Editing a minibinder against a DUF1289 protein

The target is a DUF1289 domain-containing protein from Gammaproteobacteria: MKPNATTAMEQLIEEVRFTIPFELPVSDLCSGICNGCSKKLIDFLDIEIGDWEQRLQQGEKPGLGDIEKLAKTSRKIYRVLQKNKLV

The starting design is a 91-residue helical minibinder: GQEELAEALFREVERKAERNGPSELLRRLARIFSDHFGDFADFFADLFENDDDDEEEDLELLIRFLARMLKNDDLGSAAVEELVEFFEELQ

The site is mostly helical. The target's Cys37, Leu41, Phe44, Ile47 and Val80 offer nonpolar surface, while its Lys40, Lys69, Lys72, Lys76 and Lys83 supply positive charge.

All structures and binding changes here are computational predictions, not observations. Each design edits the incumbent, the best binder so far. Edited residues always belong to the binder, and their partners are marked as the target's.

1. Is binding gained or reduced with p.Phe40Trp + p.Leu47Phe + p.Phe65Trp + p.Arg68Pro? On the target, Phe40 touches Cys37 and Lys40, Leu47 meets Lys76 and Val80, and Phe65 and Arg68 share Phe44. Predicted binding is reduced, and no reliable pose emerges. Proline may disrupt the binder's fourth helix, and the larger rings may crowd the interface.

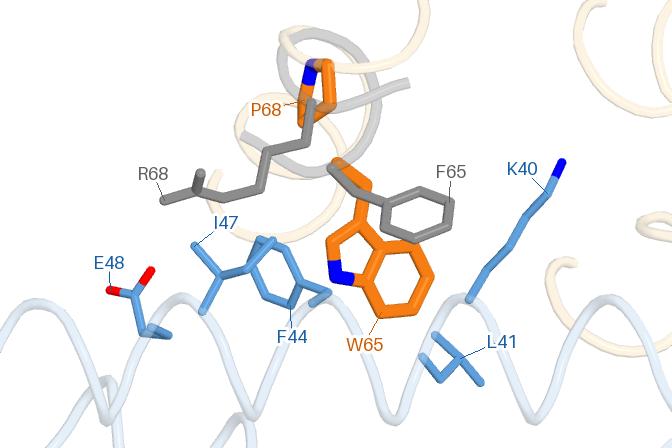
The edits p.Phe65Trp + p.Arg68Pro, with old side chains gray, new ones orange, and target Lys40, Leu41, Phe44, Ile47 and Glu48 blue. Each close-up shows one of several predicted models, with close polar atoms joined by dashes; the text counts only contacts that most of the models share.

2. What happens to binding with p.Phe43Tyr + p.Glu60Phe? Phe43 rests against target Cys37, Val80 and Asn84, while Glu60 forms a salt bridge with target Lys69. Modelled binding decreases. The binder's placement is uncertain, but burying tyrosine's hydroxyl among nonpolar groups could be costly.

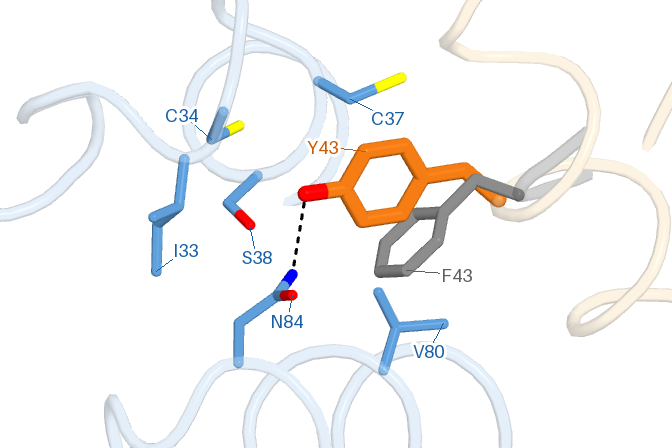
The edit p.Phe43Tyr beside target Cys37, Val80 and Asn84.

3. Does the p.Phe43Met + p.Arg64Ser + p.Arg68Phe variant lose affinity? It replaces the ring beside target Cys37 and two arginines that touch target Phe44 and pair with Glu48. No, it gains predicted affinity and becomes the incumbent. Met43 meets target Cys37 and Leu41, Ser64 keeps target Phe44, and Phe68 covers target Asp43, Phe44 and Ile47. This patch may favor nonpolar packing over salt bridges, though no edit is tested alone.

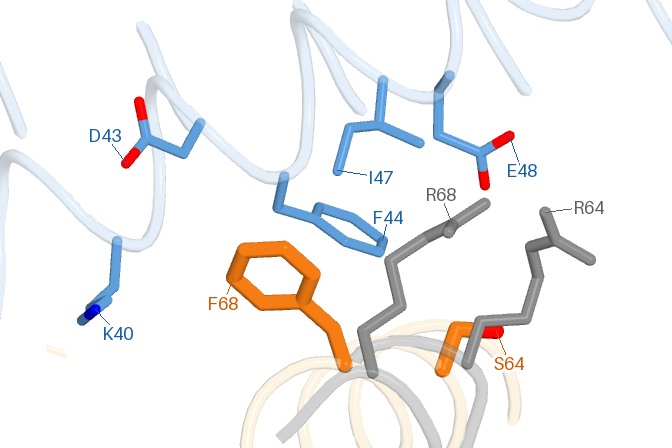
The edits p.Arg68Phe + p.Arg64Ser near target Asp43, Phe44, Ile47 and Glu48.

4. Is binding gained or reduced with p.Glu57Thr + p.Phe87Val? Glu57 pairs with target Lys72, while Phe87, in the fifth helix, has no lasting target contact. Binding is gained in the model, and both edits carry forward. Thr57 lies against target Lys69 and Lys72, but binder Leu47 and Asp53 lose some packing. The contacts do not clearly explain the gain.

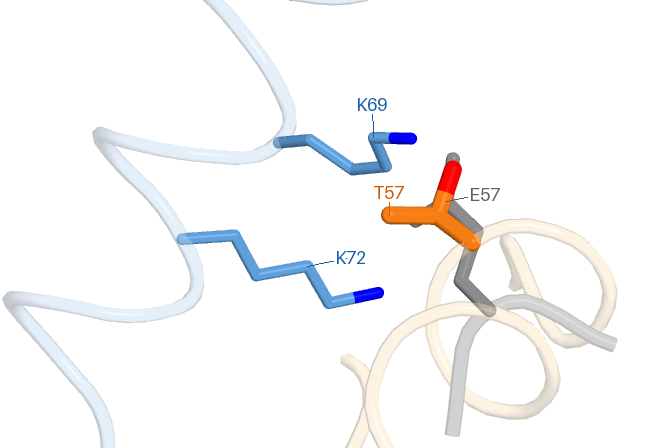
The edit p.Glu57Thr with target Lys69 and Lys72.

5. What happens if p.Glu60Gln + p.Phe65His + p.Phe68Tyr is introduced? Glu60 pairs with target Lys69, and the two rings cover the patch around target Phe44. Predicted binding decreases sharply, leaving no dependable pose. Making both rings more polar probably suits this greasy surface poorly.

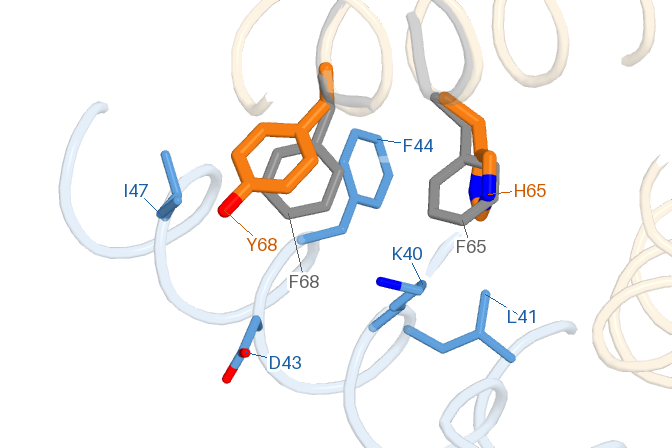
The edits p.Phe68Tyr + p.Phe65His, laid onto the earlier design's pose, with target Leu41, Phe44 and Ile47.

6. Does p.Leu47Met + p.Leu61Ile cost affinity? Leu47, in the third helix, touches target Lys76, and Leu61, in the fourth, touches target Phe44 and Thr73. No, computed affinity rises, making this the incumbent. Met47 reaches target Leu41, Lys76 and Val80, with a backbone hydrogen bond to Lys76, while Ile61 sits against target Lys72, Thr73 and Lys76. Target Lys69 trades its salt bridge with binder Glu60 for a hydrogen bond with binder Ser64. Flexible methionine and branched isoleucine may simply fit better.

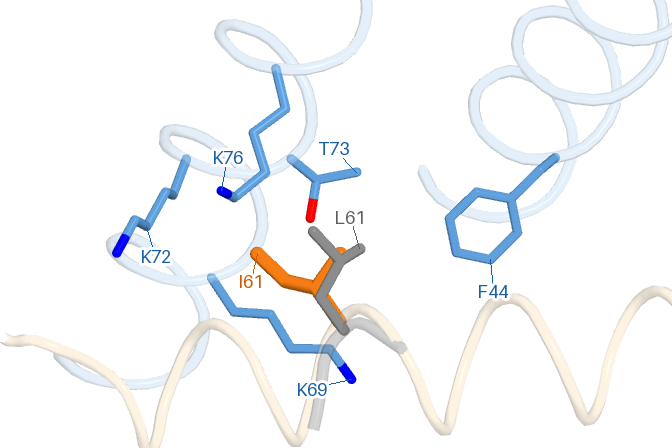
The edit p.Leu61Ile among target Phe44, Lys72, Thr73 and Lys76.

7. Is binding gained or reduced with p.Met47Phe + p.Ile61Leu + p.Phe68His? Met47 spans target Leu41, Lys76 and Val80, Ile61 sits by target Thr73, and Phe68 covers target Asp43, Phe44 and Ile47. Predicted binding is reduced. Phe47 misses target Val80, Leu61 exchanges target Lys72 for Phe44, and His68 keeps only target Phe44. Thinner nonpolar coverage is a plausible cause.

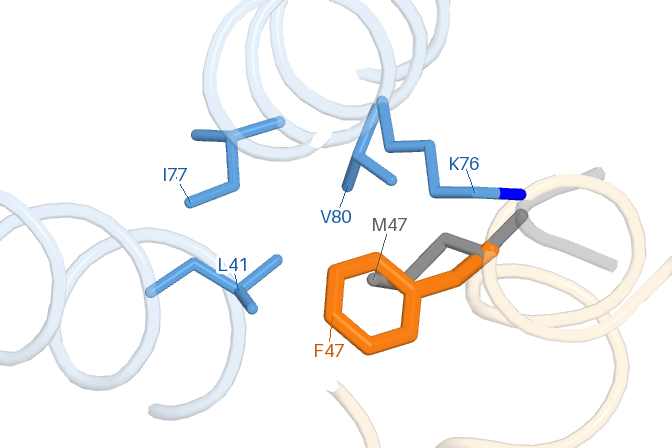
The edit p.Met47Phe with target Leu41, Lys76, Ile77 and Val80.

8. What does p.Asp54Glu + p.Ile61Glu do to binding? Loop residue Asp54 lies near the target's like-charged Glu68 and has a backbone hydrogen bond to its Lys72. Ile61 touches target Lys72, Thr73 and Lys76. Modelled binding falls steeply, even though Glu54 pairs with target Lys72 and Glu61 bonds with target Thr73 and Lys76. These bonds probably cannot repay the cost of stripping water from a charge at position 61.

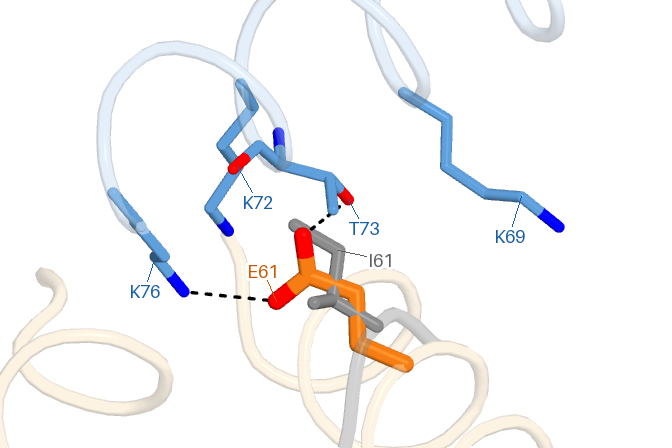
The edit p.Ile61Glu among target Lys69, Lys72, Thr73 and Lys76.

9. Does the p.Phe40Val + p.Asp58Gln + p.Glu60Trp + p.Ile61Gln variant lose affinity? Phe40 touches target Cys37, Glu60 touches target Lys69, and Asp58 forms salt bridges with target Lys72 and Lys76, where Ile61 also rests. Yes, much predicted affinity is lost. Val40 and Trp60 keep their partners and Gln61 hydrogen-bonds to target Lys76, but Gln58 and binder Thr57 disengage. Losing both the acid and the nonpolar side chain near these lysines likely matters.

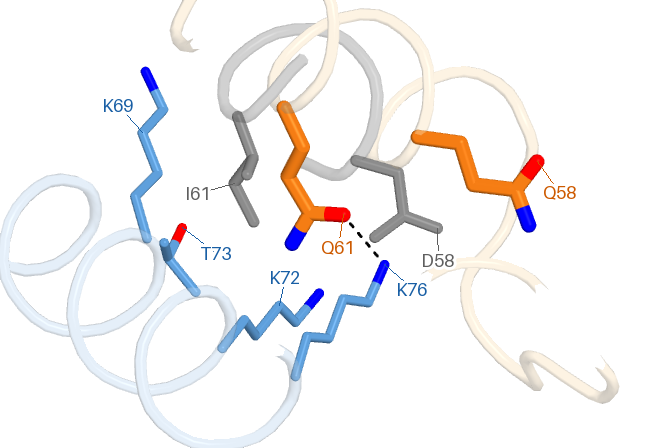
The edits p.Ile61Gln + p.Asp58Gln beside target Lys72, Thr73 and Lys76.

10. Is binding gained or reduced with p.Phe40Leu + p.Asn50Leu + p.Glu60Arg? On the target, Phe40 meets Cys37, Asn50 grazes Arg79, and Glu60 leans on Lys69. Neither: predicted binding is about unchanged, so the incumbent stays. Leu40 keeps target Cys37, Leu50 finds no stable partner, and Arg60 adds bonds to target Asp66 and the Gly65 backbone. Losses elsewhere, including binder Ile61's contact with target Thr73, may offset these additions.

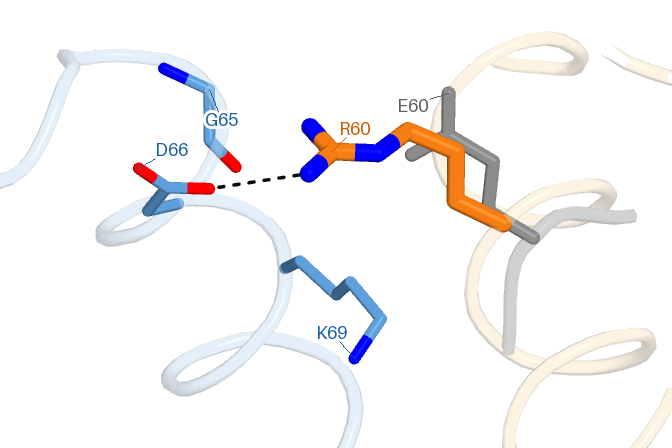
The edit p.Glu60Arg with target Gly65, Asp66 and Lys69.

11. What happens to binding with p.Met47Phe + p.Asp58Phe? Met47 contacts target Leu41, Lys76 and Val80, and Asp58 pairs with target Lys72 and Lys76. Computed binding decreases. Phe47 retains only target Lys76, which Phe58 merely brushes. Binder Asp53 takes over the salt bridges, perhaps softening the loss without restoring the packing.

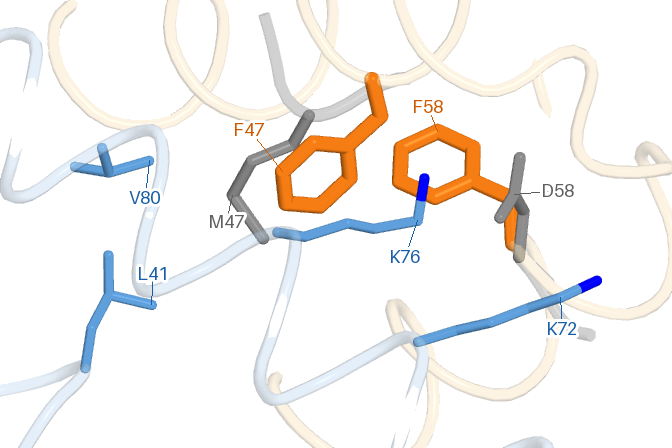
The edits p.Met47Phe + p.Asp58Phe near target Leu41, Lys72, Lys76 and Val80.

12. Does p.Phe48Ala + p.Asn50Ser + p.Ser64Phe + p.Phe65Tyr cost affinity? On the target, Phe48 touches Lys76, Asn50 skims Arg79, Ser64 meets Phe44 and Lys69, and Phe65 covers Leu41 and Phe44. Yes, predicted affinity drops greatly, and the model cannot place the binder with confidence. Crowding at 64, a buried hydroxyl at 65 or a cavity at 48 could each contribute.

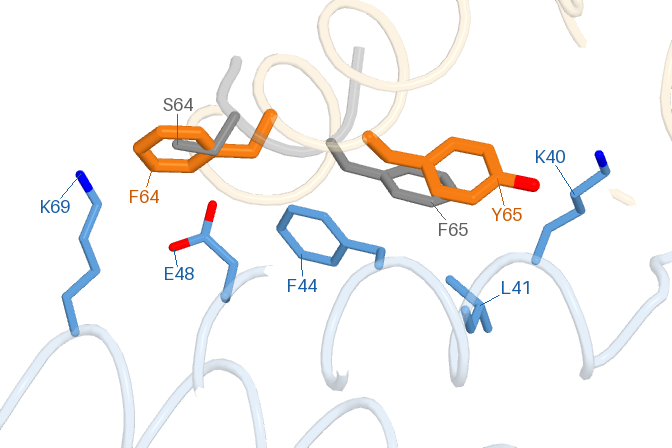
The edits p.Phe65Tyr + p.Ser64Phe with target Leu41, Phe44 and Lys69.

13. Is binding gained or reduced with p.Asp46Leu + p.Asn50Asp + p.Phe65Pro? Asp46 pairs with target Lys83, Asn50 just reaches target Arg79, and Phe65 lies on target Leu41 and Phe44. Modelled binding is greatly reduced, with no trustworthy pose. Proline probably distorts the fourth helix, and leucine cannot keep the salt bridge.

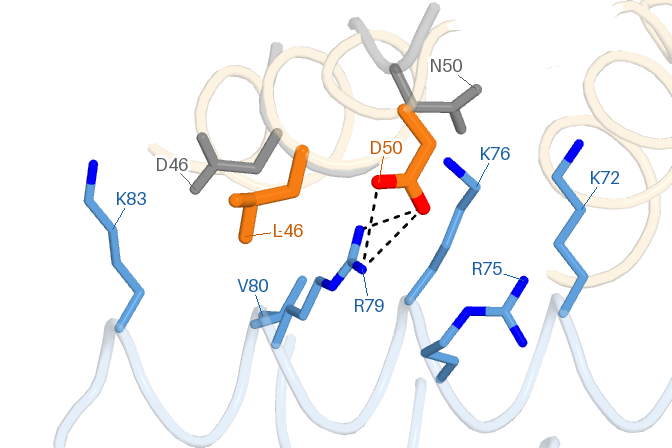
The edits p.Asp46Leu + p.Asn50Asp near target Lys76, Arg79 and Lys83.

14. How does binding respond to p.Phe48Ile + p.Thr57Val + p.Asp58Gln + p.Glu60Leu? Between them, the original residues engage target Lys69, Lys72 and Lys76. Predicted binding decreases sharply. Ile48 and Gln58 lose touch with the target, Val57 shifts to its Glu68, and Leu60 stays on its Lys69. Removing acids beside so many lysines likely weakens the attraction.

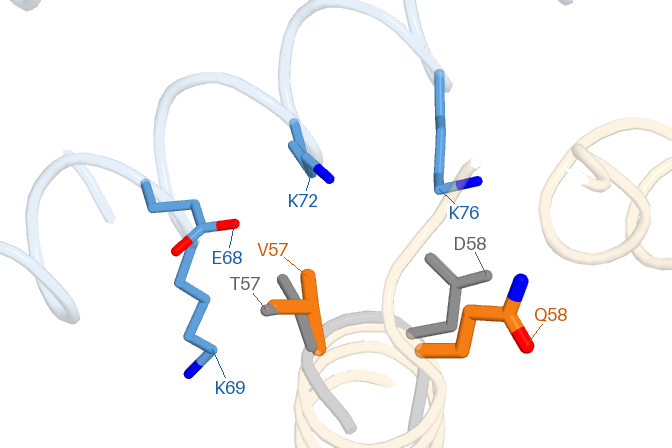
The edits p.Thr57Val + p.Asp58Gln with target Glu68, Lys69, Lys72 and Lys76.

15. Does the p.Asp58Val + p.Ile61Glu variant lose affinity? Asp58 pairs with target Lys72 and Lys76, and Ile61 nestles against both. Yes, the computed loss is large. Val58 makes no lasting contact, while Glu61 pairs with target Lys76 but gives up isoleucine's packing. New salt bridges from binder Asp53 and Glu60 apparently cannot compensate.

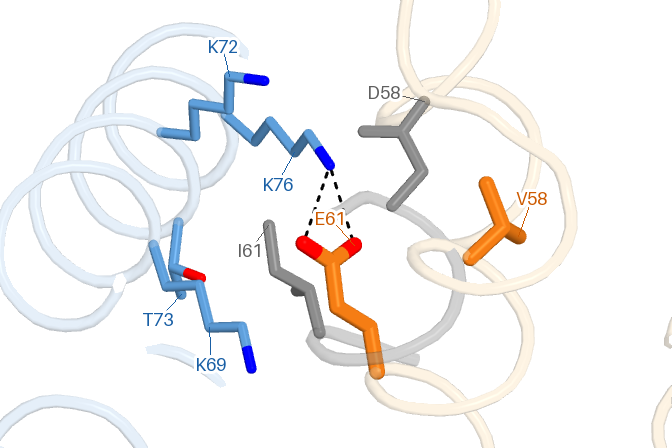
The edits p.Ile61Glu + p.Asp58Val beside target Lys72, Thr73 and Lys76.

16. Is binding gained or reduced with p.Asp39Lys + p.Ile61Pro? Loop residue Asp39 grazes target Cys37, and Ile61 contacts target Lys72, Thr73 and Lys76. Predicted binding is much reduced, and the pose is unresolved. Proline, which cannot donate a helical hydrogen bond, is again a suspect, though the charge reversal may contribute.

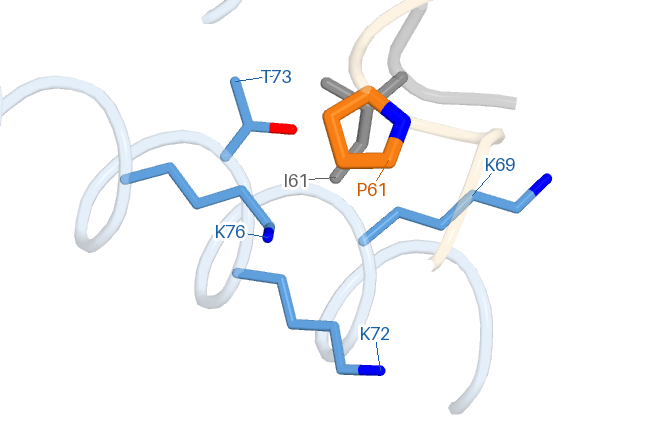
The edit p.Ile61Pro among target Lys69, Lys72, Thr73 and Lys76.

17. What happens with p.Glu14Arg + p.Phe33Met + p.Phe65Leu + p.Leu66Ile? Of these residues, only Phe65 consistently touches the target, at Leu41 and Phe44. Modelled binding increases, and this design becomes the incumbent. Leu65 keeps both partners, binder Phe40 adds target Gly36, and Arg14 sits near the target's like-charged Lys69. The contacts explain little, though packing within the binder may improve.

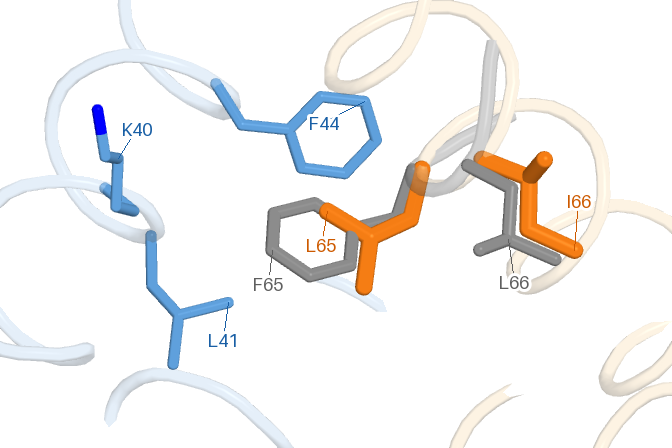
The edits p.Phe65Leu + p.Leu66Ile with target Lys40, Leu41 and Phe44.

18. Does p.Arg28Phe + p.Phe40Asp + p.Asp46Glu cost affinity? Arg28 has no regular target partner, Phe40 covers target Gly36 and Cys37, and Asp46 pairs with target Lys83. Yes, predicted affinity is lost. Glu46 keeps the salt bridge and Asp40 hydrogen-bonds to the backbone of target Cys37, but binder Met43 leaves target Cys37 and Leu41. A charge at 40 may unsettle this nonpolar cluster.

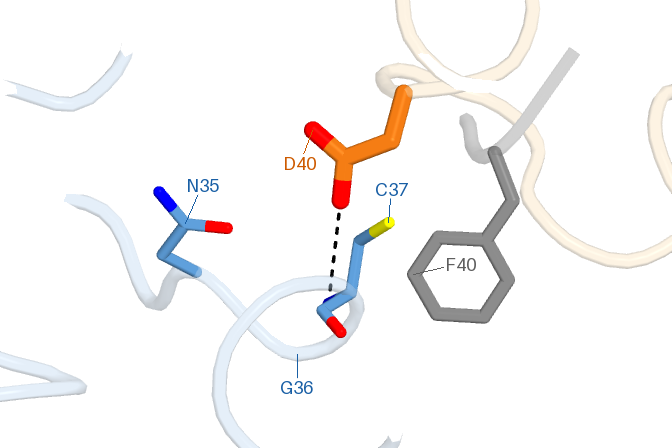
The edit p.Phe40Asp beside target Asn35, Gly36 and Cys37.

The best overall is design 17, which also carries the edits of designs 3, 4 and 6. It has a confidently modelled interface and is predicted to bind far better than the start.

Its sequence is: GQEELAEALFREVRRKAERNGPSELLRRLARIMSDHFGDFADMFADMFENDDDDEETDLEILISLIAFMLKNDDLGSAAVEELVEFVEELQ

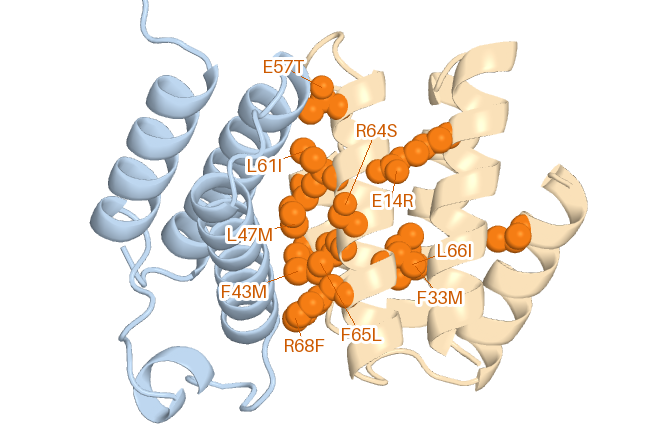
The final complex, with the target pale blue, the binder pale orange, and side chains that differ from the start as orange spheres.

For this target, the predictions favor a nonpolar center. Binder Phe40, Met43 and Met47 cover the target's Cys37, Leu41 and Val80, while binder Leu65 and Phe68 meet its Phe44, with small Ser64 alongside. Binder Ile61 fits against target Thr73 and the neighboring lysines. Around this center, acids suit the target's positive charge: binder Asp58 pairs with its Lys72 and Lys76, Asp46 with its Lys83, and Asp74 with its Lys40.

The predictions disfavor proline in the fourth helix, charged or polar residues at 40 and 61, phenylalanine at 47, more polar rings at 65 and 68, and removal of Asp58. Because the edits come in groups, these preferences are inferences, but together they suggest keeping salt bridges around the nonpolar packing without sacrificing that packing to add more.